The target is a pyridoxamine 5'-phosphate oxidase family protein from Haloferacales.

Target sequence: MDSQQSVSLSEDELEMFLGTGGTGTLAFGTDRSEPPYAIPVSYGFDSETRQFFFRLAHAPRSDELPSKPTQNPVTFVTFSETPTGWHSAIASGTLTGISEPAVDDVAAEALRRIHIPLVDIYDHPTKEVEFAFFRLDPETLSGRKEAHVDD

Starting binder: ESKEEIFMEYMRRVSQIVAEYANKRFNSDDEEEKERIIEEMFREMKKASEEVFKEFGKEEFFDLLFLLYN

Modelled complex:
Amino acid sequence: MDSQQSVSLSEDELEMFLGTGGTGTLAFGTDRSEPPYAIPVSYGFDSETRQFFFRLAHAPRSDELPSKPTQNPVTFVTFSETPTGWHSAIASGTLTGISEPAVDDVAAEALRRIHIPLVDIYDHPTKEVEFAFFRLDPETLSGRKEAHVDD
Amino acid sequence: ESKEEIFMEYMRRVSQIVAEYANKRFNSDDEEEKERIIEEMFREMKKASEEVFKEFGKEEFFDLLFLLYN
């Protein structure tokens, strides 16, 4: 019995779901000789520019983060249950580094909203972790929601 | 286990699912296959989330997501 289907979110529904930010997963493109890699992230989102913003940890004593994610395509996924069912969004594009976030008003505002503690997957105290800031201007961005089918 | 530890395990499982399926999608040449891959990914993510709900209850899970967001 097929009791569930998914349908596309409208642009307004997608913006409502993404809000100003939240948590999700950032997957890095690899060639076929490397294992796939993804990390949990907190994100900011600006609905006017439809850009995502990330604060990624780069531990000063470790190179465990993948090198230079800005050179590879990335896929960002966020997925959560809401009171009206499961919603998801997927965005693809290339990360661009932000060297001067305080100068870019959009980036600065979005990054301020990323005040949720990121989970430290590299086992470093937060006060010892260097952060790098990134923007994703997605080449593709879409969302889906569950559709209920009558029993 | 603490709520943070359980959330970390959930995020680890979700990250592995996303990494595997995003890589499959990247390596596919067929647009219909790409769509099937995304649907399978979200089904697996839903299973992982529902297992966490069995351990937390939905209200506690939403509270944890809200805390981590804010």
């Amino acid at each position: 019995m097929d009791s569930q289907q998914s349908v596309s979110l409208s642009e307004d529904e997608l913006e409502m779901f993404l809000g100003t930010g939240g948590t999700g997963t950032l997957a890095f493109g690899t060639d076929r000789s490397e294992p796939p890699y993804a990390i949990p992230v907190s994100y900011g989102f600006d609905s006017e520019t439809r850009q995502f913003f990330f604060r990624l940890a780069h531990a000063p004593r470790s190179d465990e983060l993948p090198s230079k994610p800005t050179q590879n395509p990335v896929t960002f996924v966020t997925f959560s249950e809401t009171p009206t069912g499961w919603h998801s969004a997927i965005a693809s594009g290339t990360l661009t580094g932000i060297s001067e976030p305080a100068v870019d008003d959009v980036a600065a505002e979005a990054l301020r909203r990323i005040h949720i503690p990121l989970v430290d997957i590299y086992d470093h105290p937060t006060k010892e972790v260097e952060f790098a800031f990134f923007r994703l201007d997605p080449e593709t961005l879409s969302g889906r929601k569950e559709a209920h089918v009558d029993d | 286990e603490s709520k943070e530890e359980i959330f970390m395990e959930y995020m680890r499982r979700v990250s592995q699912i996303v990494a595997e399926y995003a890589n499959k999608r990247f390596n596919s040449d067929d647009e219909e296959e790409k769509e099937r891959i995304i649907e399978e990914m979200f089904r697996e993510m839903k299973k992982a989330s529902e297992e966490v709900f069995k351990e937390f209850g939905k209200e506690e899970f939403f509270d944890l997501l809200f805390l981590l967001y804010n």

All structures and binding outcomes described here were computed rather than measured.

## Mutant 1: F26R/N70S

With F26R in helix 1 and N70S at the C-terminus, the modelled interaction got much stronger. Arg26 lay against target Pro73, as Phe26 had. Asn70's backbone hydrogen bond to target His115 disappeared, and Ser70 only grazed the neighbouring Ile116, Pro117 and Leu118. Elsewhere, binder Tyr69 gained target Pro40 and Val41, while binder Asn27 stopped leaning on target Arg32. A resettled C-terminal end may have helped, though neither substitution was tested alone. This became the running best.

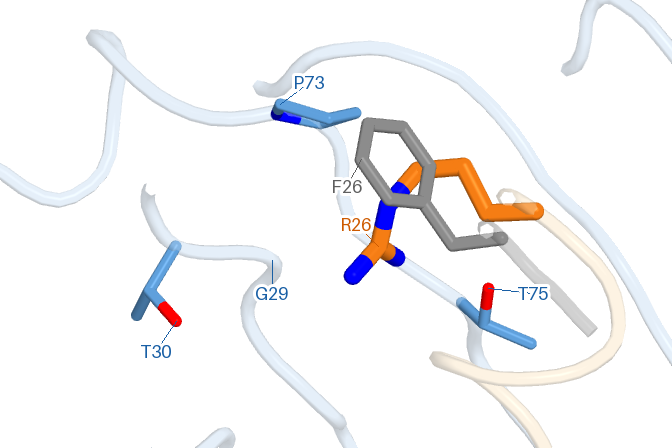
F26R near target Pro73 and Thr75, with the old side chain gray, the new one orange and target residues blue. The close-ups each come from a single predicted structure, whose polar contacts are dashed; the text follows the consensus of the predictions, so the two can differ.

## Mutant 2: E35Y/F42Y/F66S

E35Y/F42Y in helix 2, together with F66S in helix 3, ranked far lower and was dropped. The model could not place this binder reliably, so only the old contacts offered clues. Glu35 had formed a salt bridge with target Arg144, Phe42 had nestled against target Phe79, Trp86 and Ser88, and Phe66 had touched target His115. Removing the charge or pushing a hydroxyl into that largely aromatic patch could each have been costly.

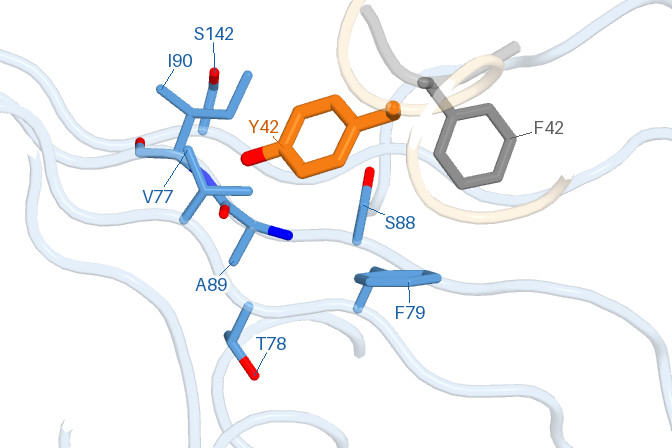
F42Y overlaid on the earlier pose, near target Val77, Phe79, Ser88 and Ile90.

## Mutant 3: F66H

F66H alone left the ranking about level and was not kept. The more polar histidine gave up Phe66's contact with target His115 and found no lasting partner, while binder Arg26 picked up a hydrogen bond to the backbone of target Thr30. The phenyl ring apparently contributed little.

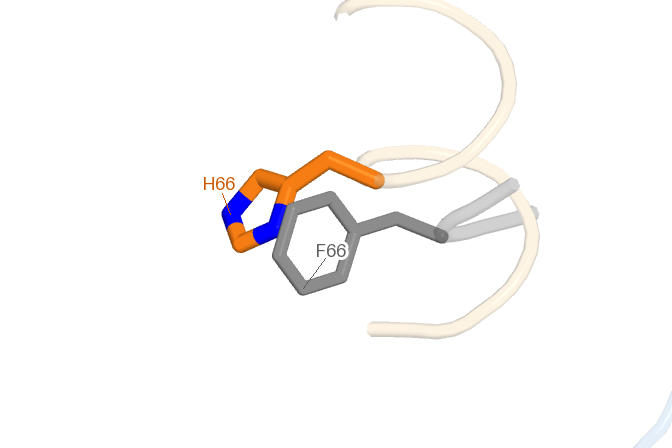
F66H with the old binder overlaid on the new pose and no target residue close enough to draw.

## Mutant 4: F42L/E50Q/F66L

F42L/E50Q in helix 2 plus F66L made the binder much less likely to bind, by the model. Leu42 still met target Phe79 and Ser88 but fell short of Trp86. Glu50 had only brushed that tryptophan, and neither Gln50 nor Leu66 held a contact. Binder Tyr69 lost target Pro40 and Val41, despite gains at binder Met8 and Arg26. Losing the ring at 42 was a plausible cause, though not an isolated one. The running best stood.

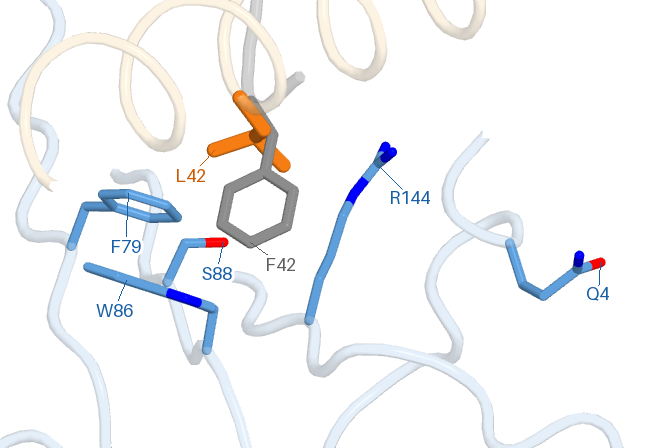
F42L beside target Phe79, Trp86 and Ser88.

## Mutant 5: L65F

The single helix 3 substitution L65F strengthened the modelled interaction. Leu65 had reached only target Thr23, whereas Phe65 also covered Pro40 and Val41. The broader ring probably buried more of this nonpolar patch. That seemingly outweighed binder Tyr69 letting go of target Thr23 and Val41, and binder Lys58 losing its salt bridge to target Glu81. Phe65 was carried forward.

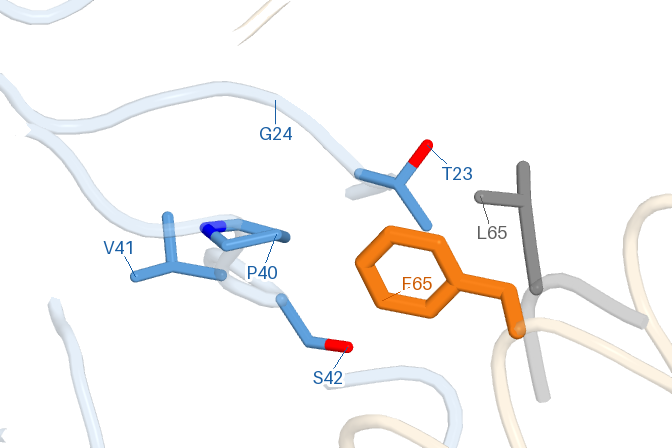
L65F beside target Thr23, Pro40 and Val41.

## Mutant 6: M11K/N23I/F66H

Combining M11K/N23I in helix 1 with F66H ranked far below the running best, which was retained. Lys11 and Ile23 kept their predecessors' contacts with target Pro40 and Pro36, respectively, while His66 lost target Pro117. Binder Phe65 came away from Pro40 and Val41, and binder Arg25 from target Ile90, although the Lys58 salt bridge returned. A charge in place of methionine may have unsettled the nonpolar patch around Pro40.

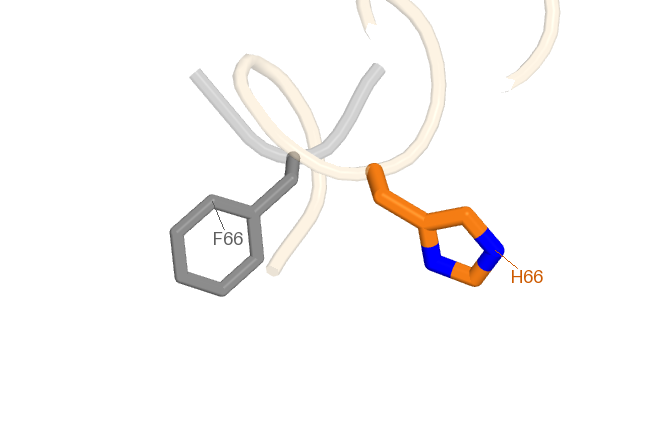
F66H with the old binder overlaid on the new pose and no target residue within drawing range.

## Mutant 7: I38A/M45L/L67K

I38A/M45L in helix 2 with L67K in helix 3 made no real difference to the ranking and was set aside. Ala38 was left skimming target Ile90, and Leu45 kept target Phe79 but not Val77. Lys67 grazed target Val119 and Ile121, where Leu67 had made no lasting contact. In helix 1, Ala22 and Arg25 lost their partners, but Tyr21 moved onto target Thr75 and Ile90, perhaps compensating.

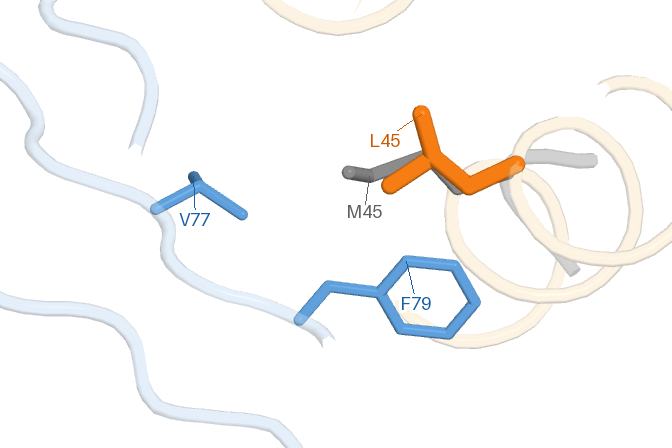
M45L beside target Val77 and Phe79.

## Mutant 8: F66H

Tried with Phe65 now in place, F66H left the modelled interaction essentially unchanged. The ring simply traded target Pro117 for His115, suggesting a peripheral position with no firm preference between these side chains. The running best kept Phe66.

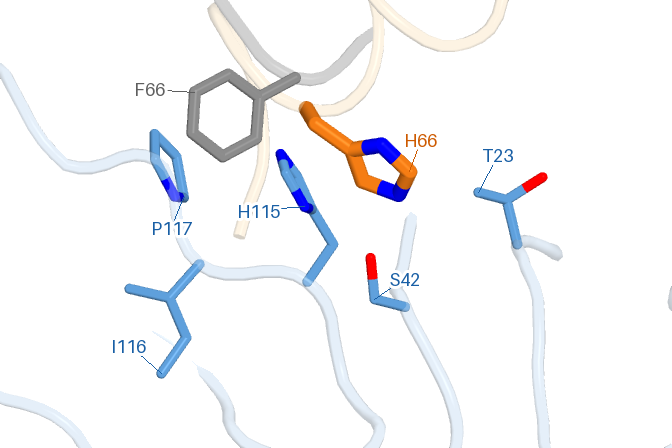
F66H near target His115, Ile116 and Pro117.

## Mutant 9: F42Y/E50G/F65Y

For F42Y/E50G/F65Y, the model judged binding far less likely, and the mutant was discarded. No dependable complex emerged. Phe42 had rested on target Val77, Phe79 and Ser88, and Phe65 on Thr23, Pro40 and Val41, so both new hydroxyls risked burial without a partner. Glu50 had no steady contact, but glycine could have destabilized helix 2. Both mutants containing Tyr42 had lost a defined pose, although always alongside other substitutions.

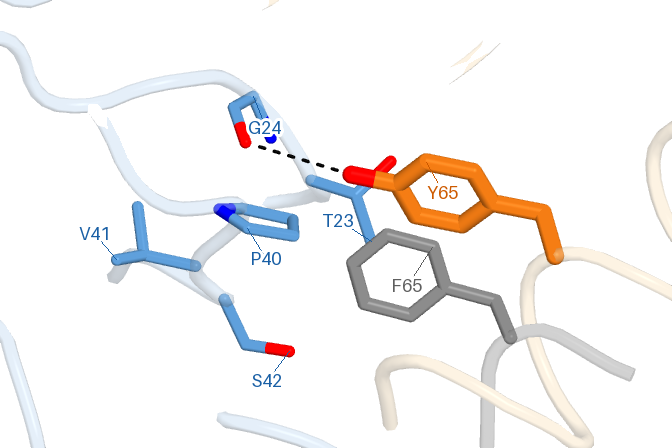
F65Y near target Thr23, Pro40 and Val41.

## Mutant 10: E39V/M45L/F66H

E39V/M45L in helix 2, joined by F66H, ranked higher and became the running best. Glu39's salt bridge with target Arg144 gave way to nonpolar contact between Val39 and the same arginine. Leu45 held target Phe79 but released Val77, and His66 lost target Pro117. Binder Val14 also took up Phe79 as binder Lys46 left it. F66H had been neutral alone, which pointed toward the helix 2 substitutions, but their shares could not be separated.

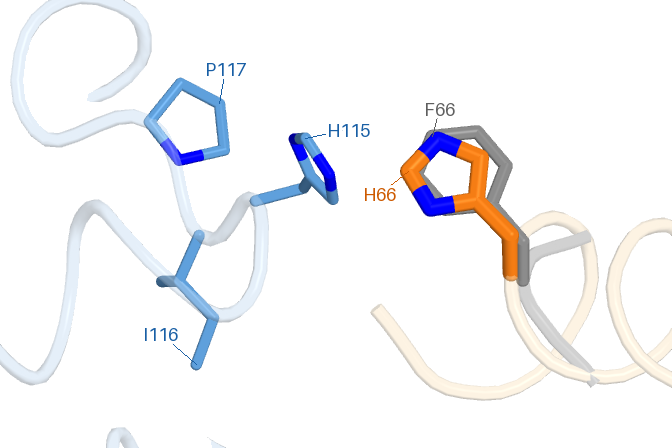
F66H near target His115, Ile116 and Pro117.

## Mutant 11: A22K

A22K, in helix 1, weakened the modelled interaction sharply and was rejected. Ala22 had sat against target Thr75, and with lysine there the binder had no well-defined placement. Most likely the helix lay too close to the target's strands to accommodate a long, charged side chain.

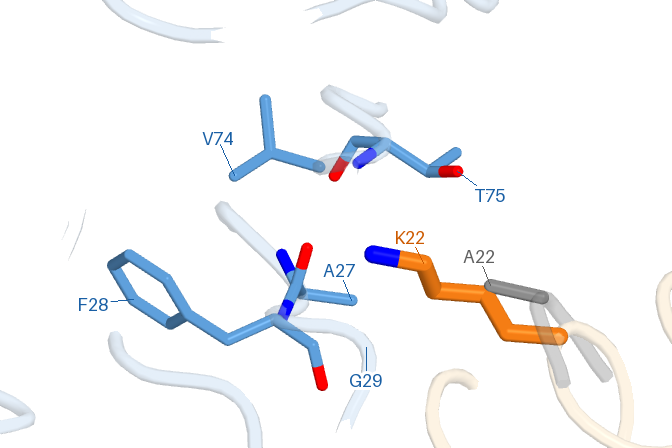
A22K overlaid on the earlier pose, near target Ala27, Gly29 and Thr75.

## Mutant 12: N23Q

One residue further along, N23Q ranked about the same as the running best and was not adopted. Gln23 leaned on target Pro36 just as Asn23 had, so the extra methylene appeared to fit without adding anything useful.

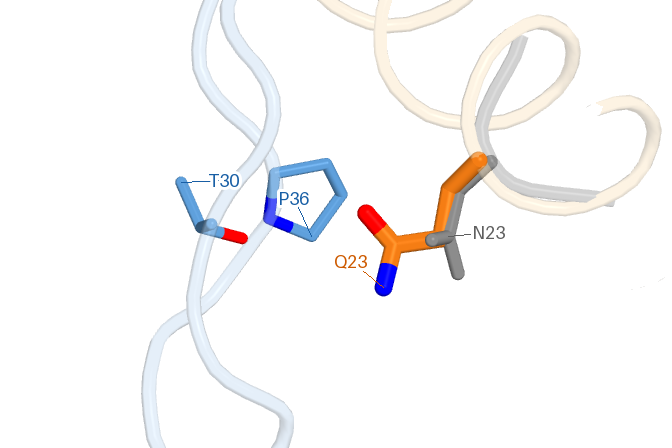
N23Q near target Thr30 and Pro36.

## Mutant 13: L45V

With L45V in helix 2, the binder was less likely to bind, by the model, so Leu45 stayed. Both residues touched target Phe79, and the contacts alone did not explain the decline. The shorter, beta-branched valine may have filled the space less well, and it is also less comfortable in a helix.

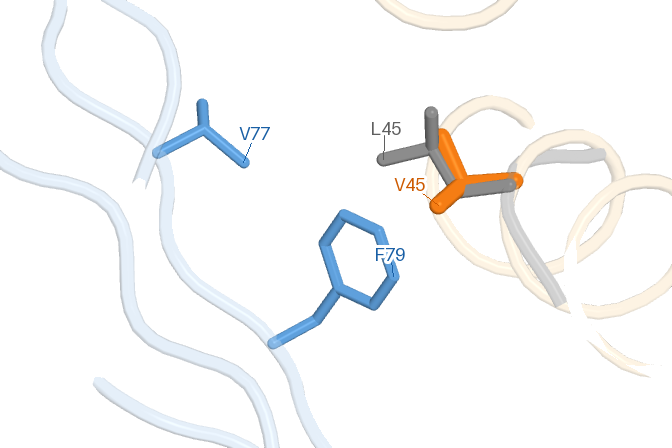
L45V beside target Val77 and Phe79.

## Mutant 14: A19I

The ranking fell with A19I in helix 1, and the running best stood. Ile19 added target Ala38 to the Pro36 and Tyr37 contacts that alanine had made. However, binder Ser15 lost Ala38 and binder Asn23 lost Pro36. The bulkier residue seemed to prop the helix away from the target, costing the turns on either side.

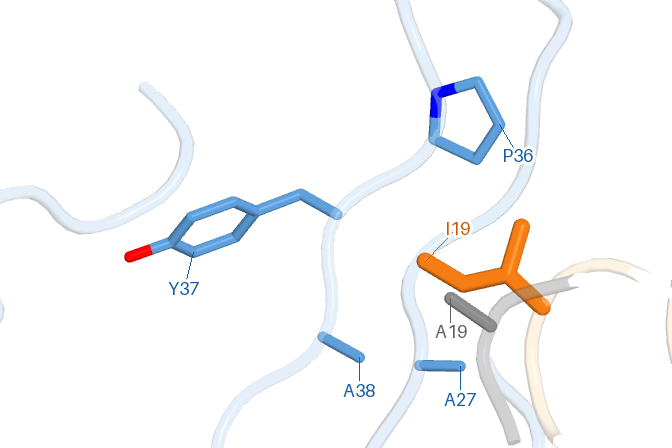
A19I near target Ala27, Pro36, Tyr37 and Ala38.

## Mutant 15: V18I/V39F/F65Y

V18I/V39F/F65Y, spread over all three helices, gave a weaker modelled interaction and was dropped. Ile18 preserved valine's contacts with target Thr25 and Val77. Phe39 left target Arg144 and only brushed Gln4. Tyr65 hydrogen-bonded to target Thr23 but abandoned Pro40 and Val41. Binder Lys58 regained its salt bridge and Tyr69 reached target Ile121, yet these gains apparently did not repay the lost packing.

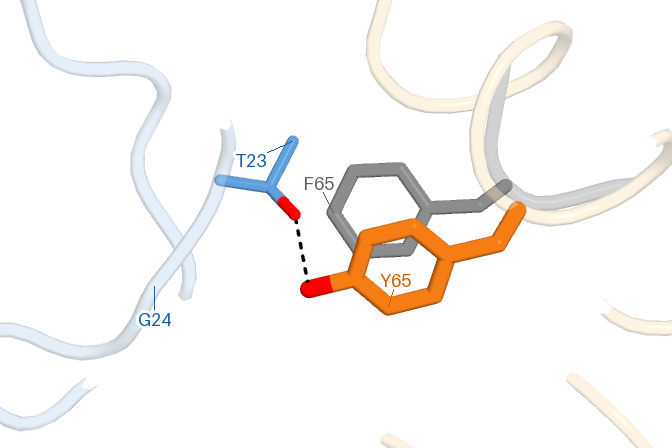
F65Y near target Thr23 and Gly24, with the old binder overlaid on the new pose.

## Mutant 16: K46Q/Y69R

Pairing K46Q in helix 2 with Y69R in helix 3 ranked much lower, so neither was kept. Gln46 still lay along target Trp86 but, being uncharged, could not replace lysine's salt bridge to Glu146. Arg69 gave up tyrosine's contact with target Pro40 and merely skimmed Thr23 and Ile116, while binder Phe65 lost target Val41. The lost charge pair, the lost ring or both could have been responsible.

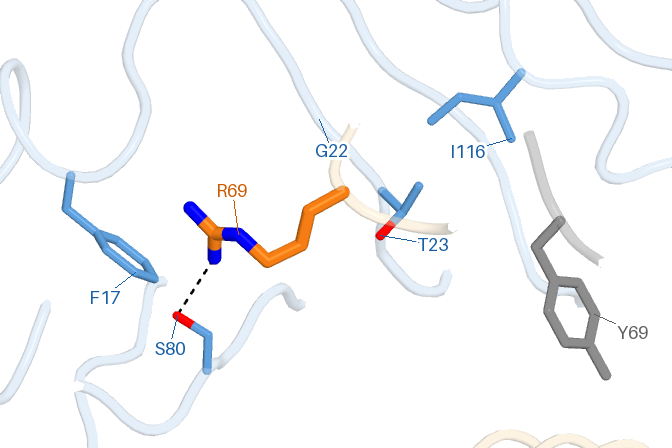
Y69R near target Thr23 and Ile116, with the old binder overlaid on the new pose.

## Mutant 17: V18S/A19V

V18S/A19V in helix 1 made binding far less likely, by the model, and was not carried forward. No reliable binding geometry was found. Val18 had covered target Thr25 and Val77, a job poorly suited to a small, polar serine. Val19 added a branched side chain beside target Pro36 and Tyr37, where isoleucine had already fared worse than alanine.

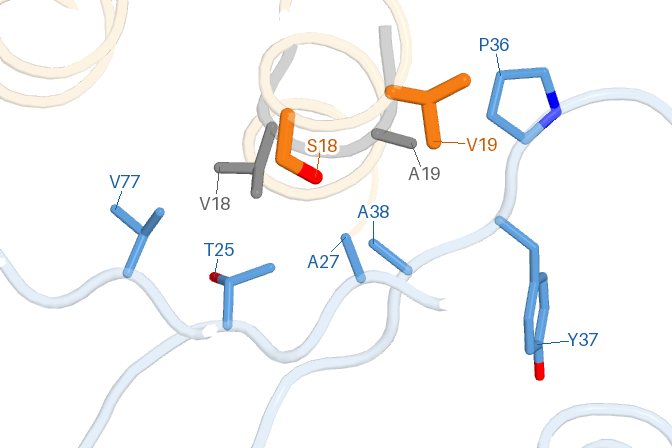
V18S/A19V overlaid on the earlier pose, near target Thr25, Pro36, Tyr37 and Val77.

## What the predictions favor

The best design overall was mutant 10, carrying F26R/E39V/M45L/L65F/F66H/N70S. It ranked far above the starting binder, and its predicted interface was confident.

Final binder: ESKEEIFMEYMRRVSQIVAEYANKRRNSDDEEEKERIIVEMFRELKKASEEVFKEFGKEEFFDLFHLLYS

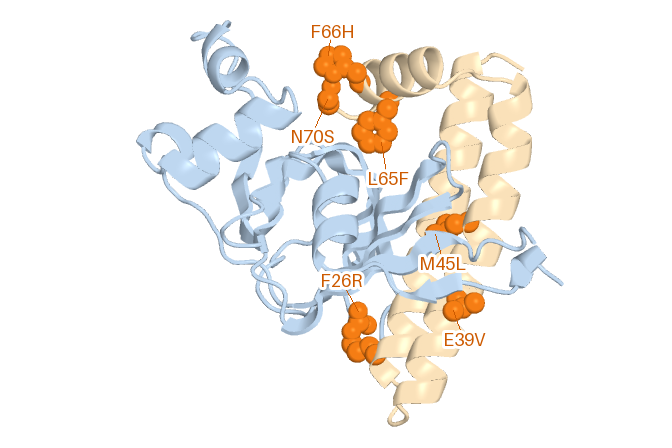
The final complex, with the target pale blue, the binder pale orange and side chains that differ from the start as orange spheres.

The predictions favor a close, mostly nonpolar fit across the target's strands. Binder helix 1 does best with small residues at 19 and 22, facing target Pro36, Tyr37 and Thr75. In helix 2, leucine beats valine at 45 against target Phe79. In helix 3, phenylalanine beats leucine at 65, spanning target Thr23, Pro40 and Val41. These preferences rest on single substitutions, as does the tolerance for histidine at 66 and glutamine at 23.

Combined substitutions suggest, less firmly, keeping the binder's Met11 and Tyr69 on target Pro40, a hydrophobic residue at 18 over Thr25 and Val77, and Phe42 by Ser88. They also support keeping binder Lys46 paired with target Glu146, and Glu35 and Val39 beside target Arg144. Arg26 and Ser70 brought a large predicted gain as a pair.

The predictions argue against bulk at 19 or 22 and, more tentatively, against charges near target Pro40 and tyrosine at 42 or 65.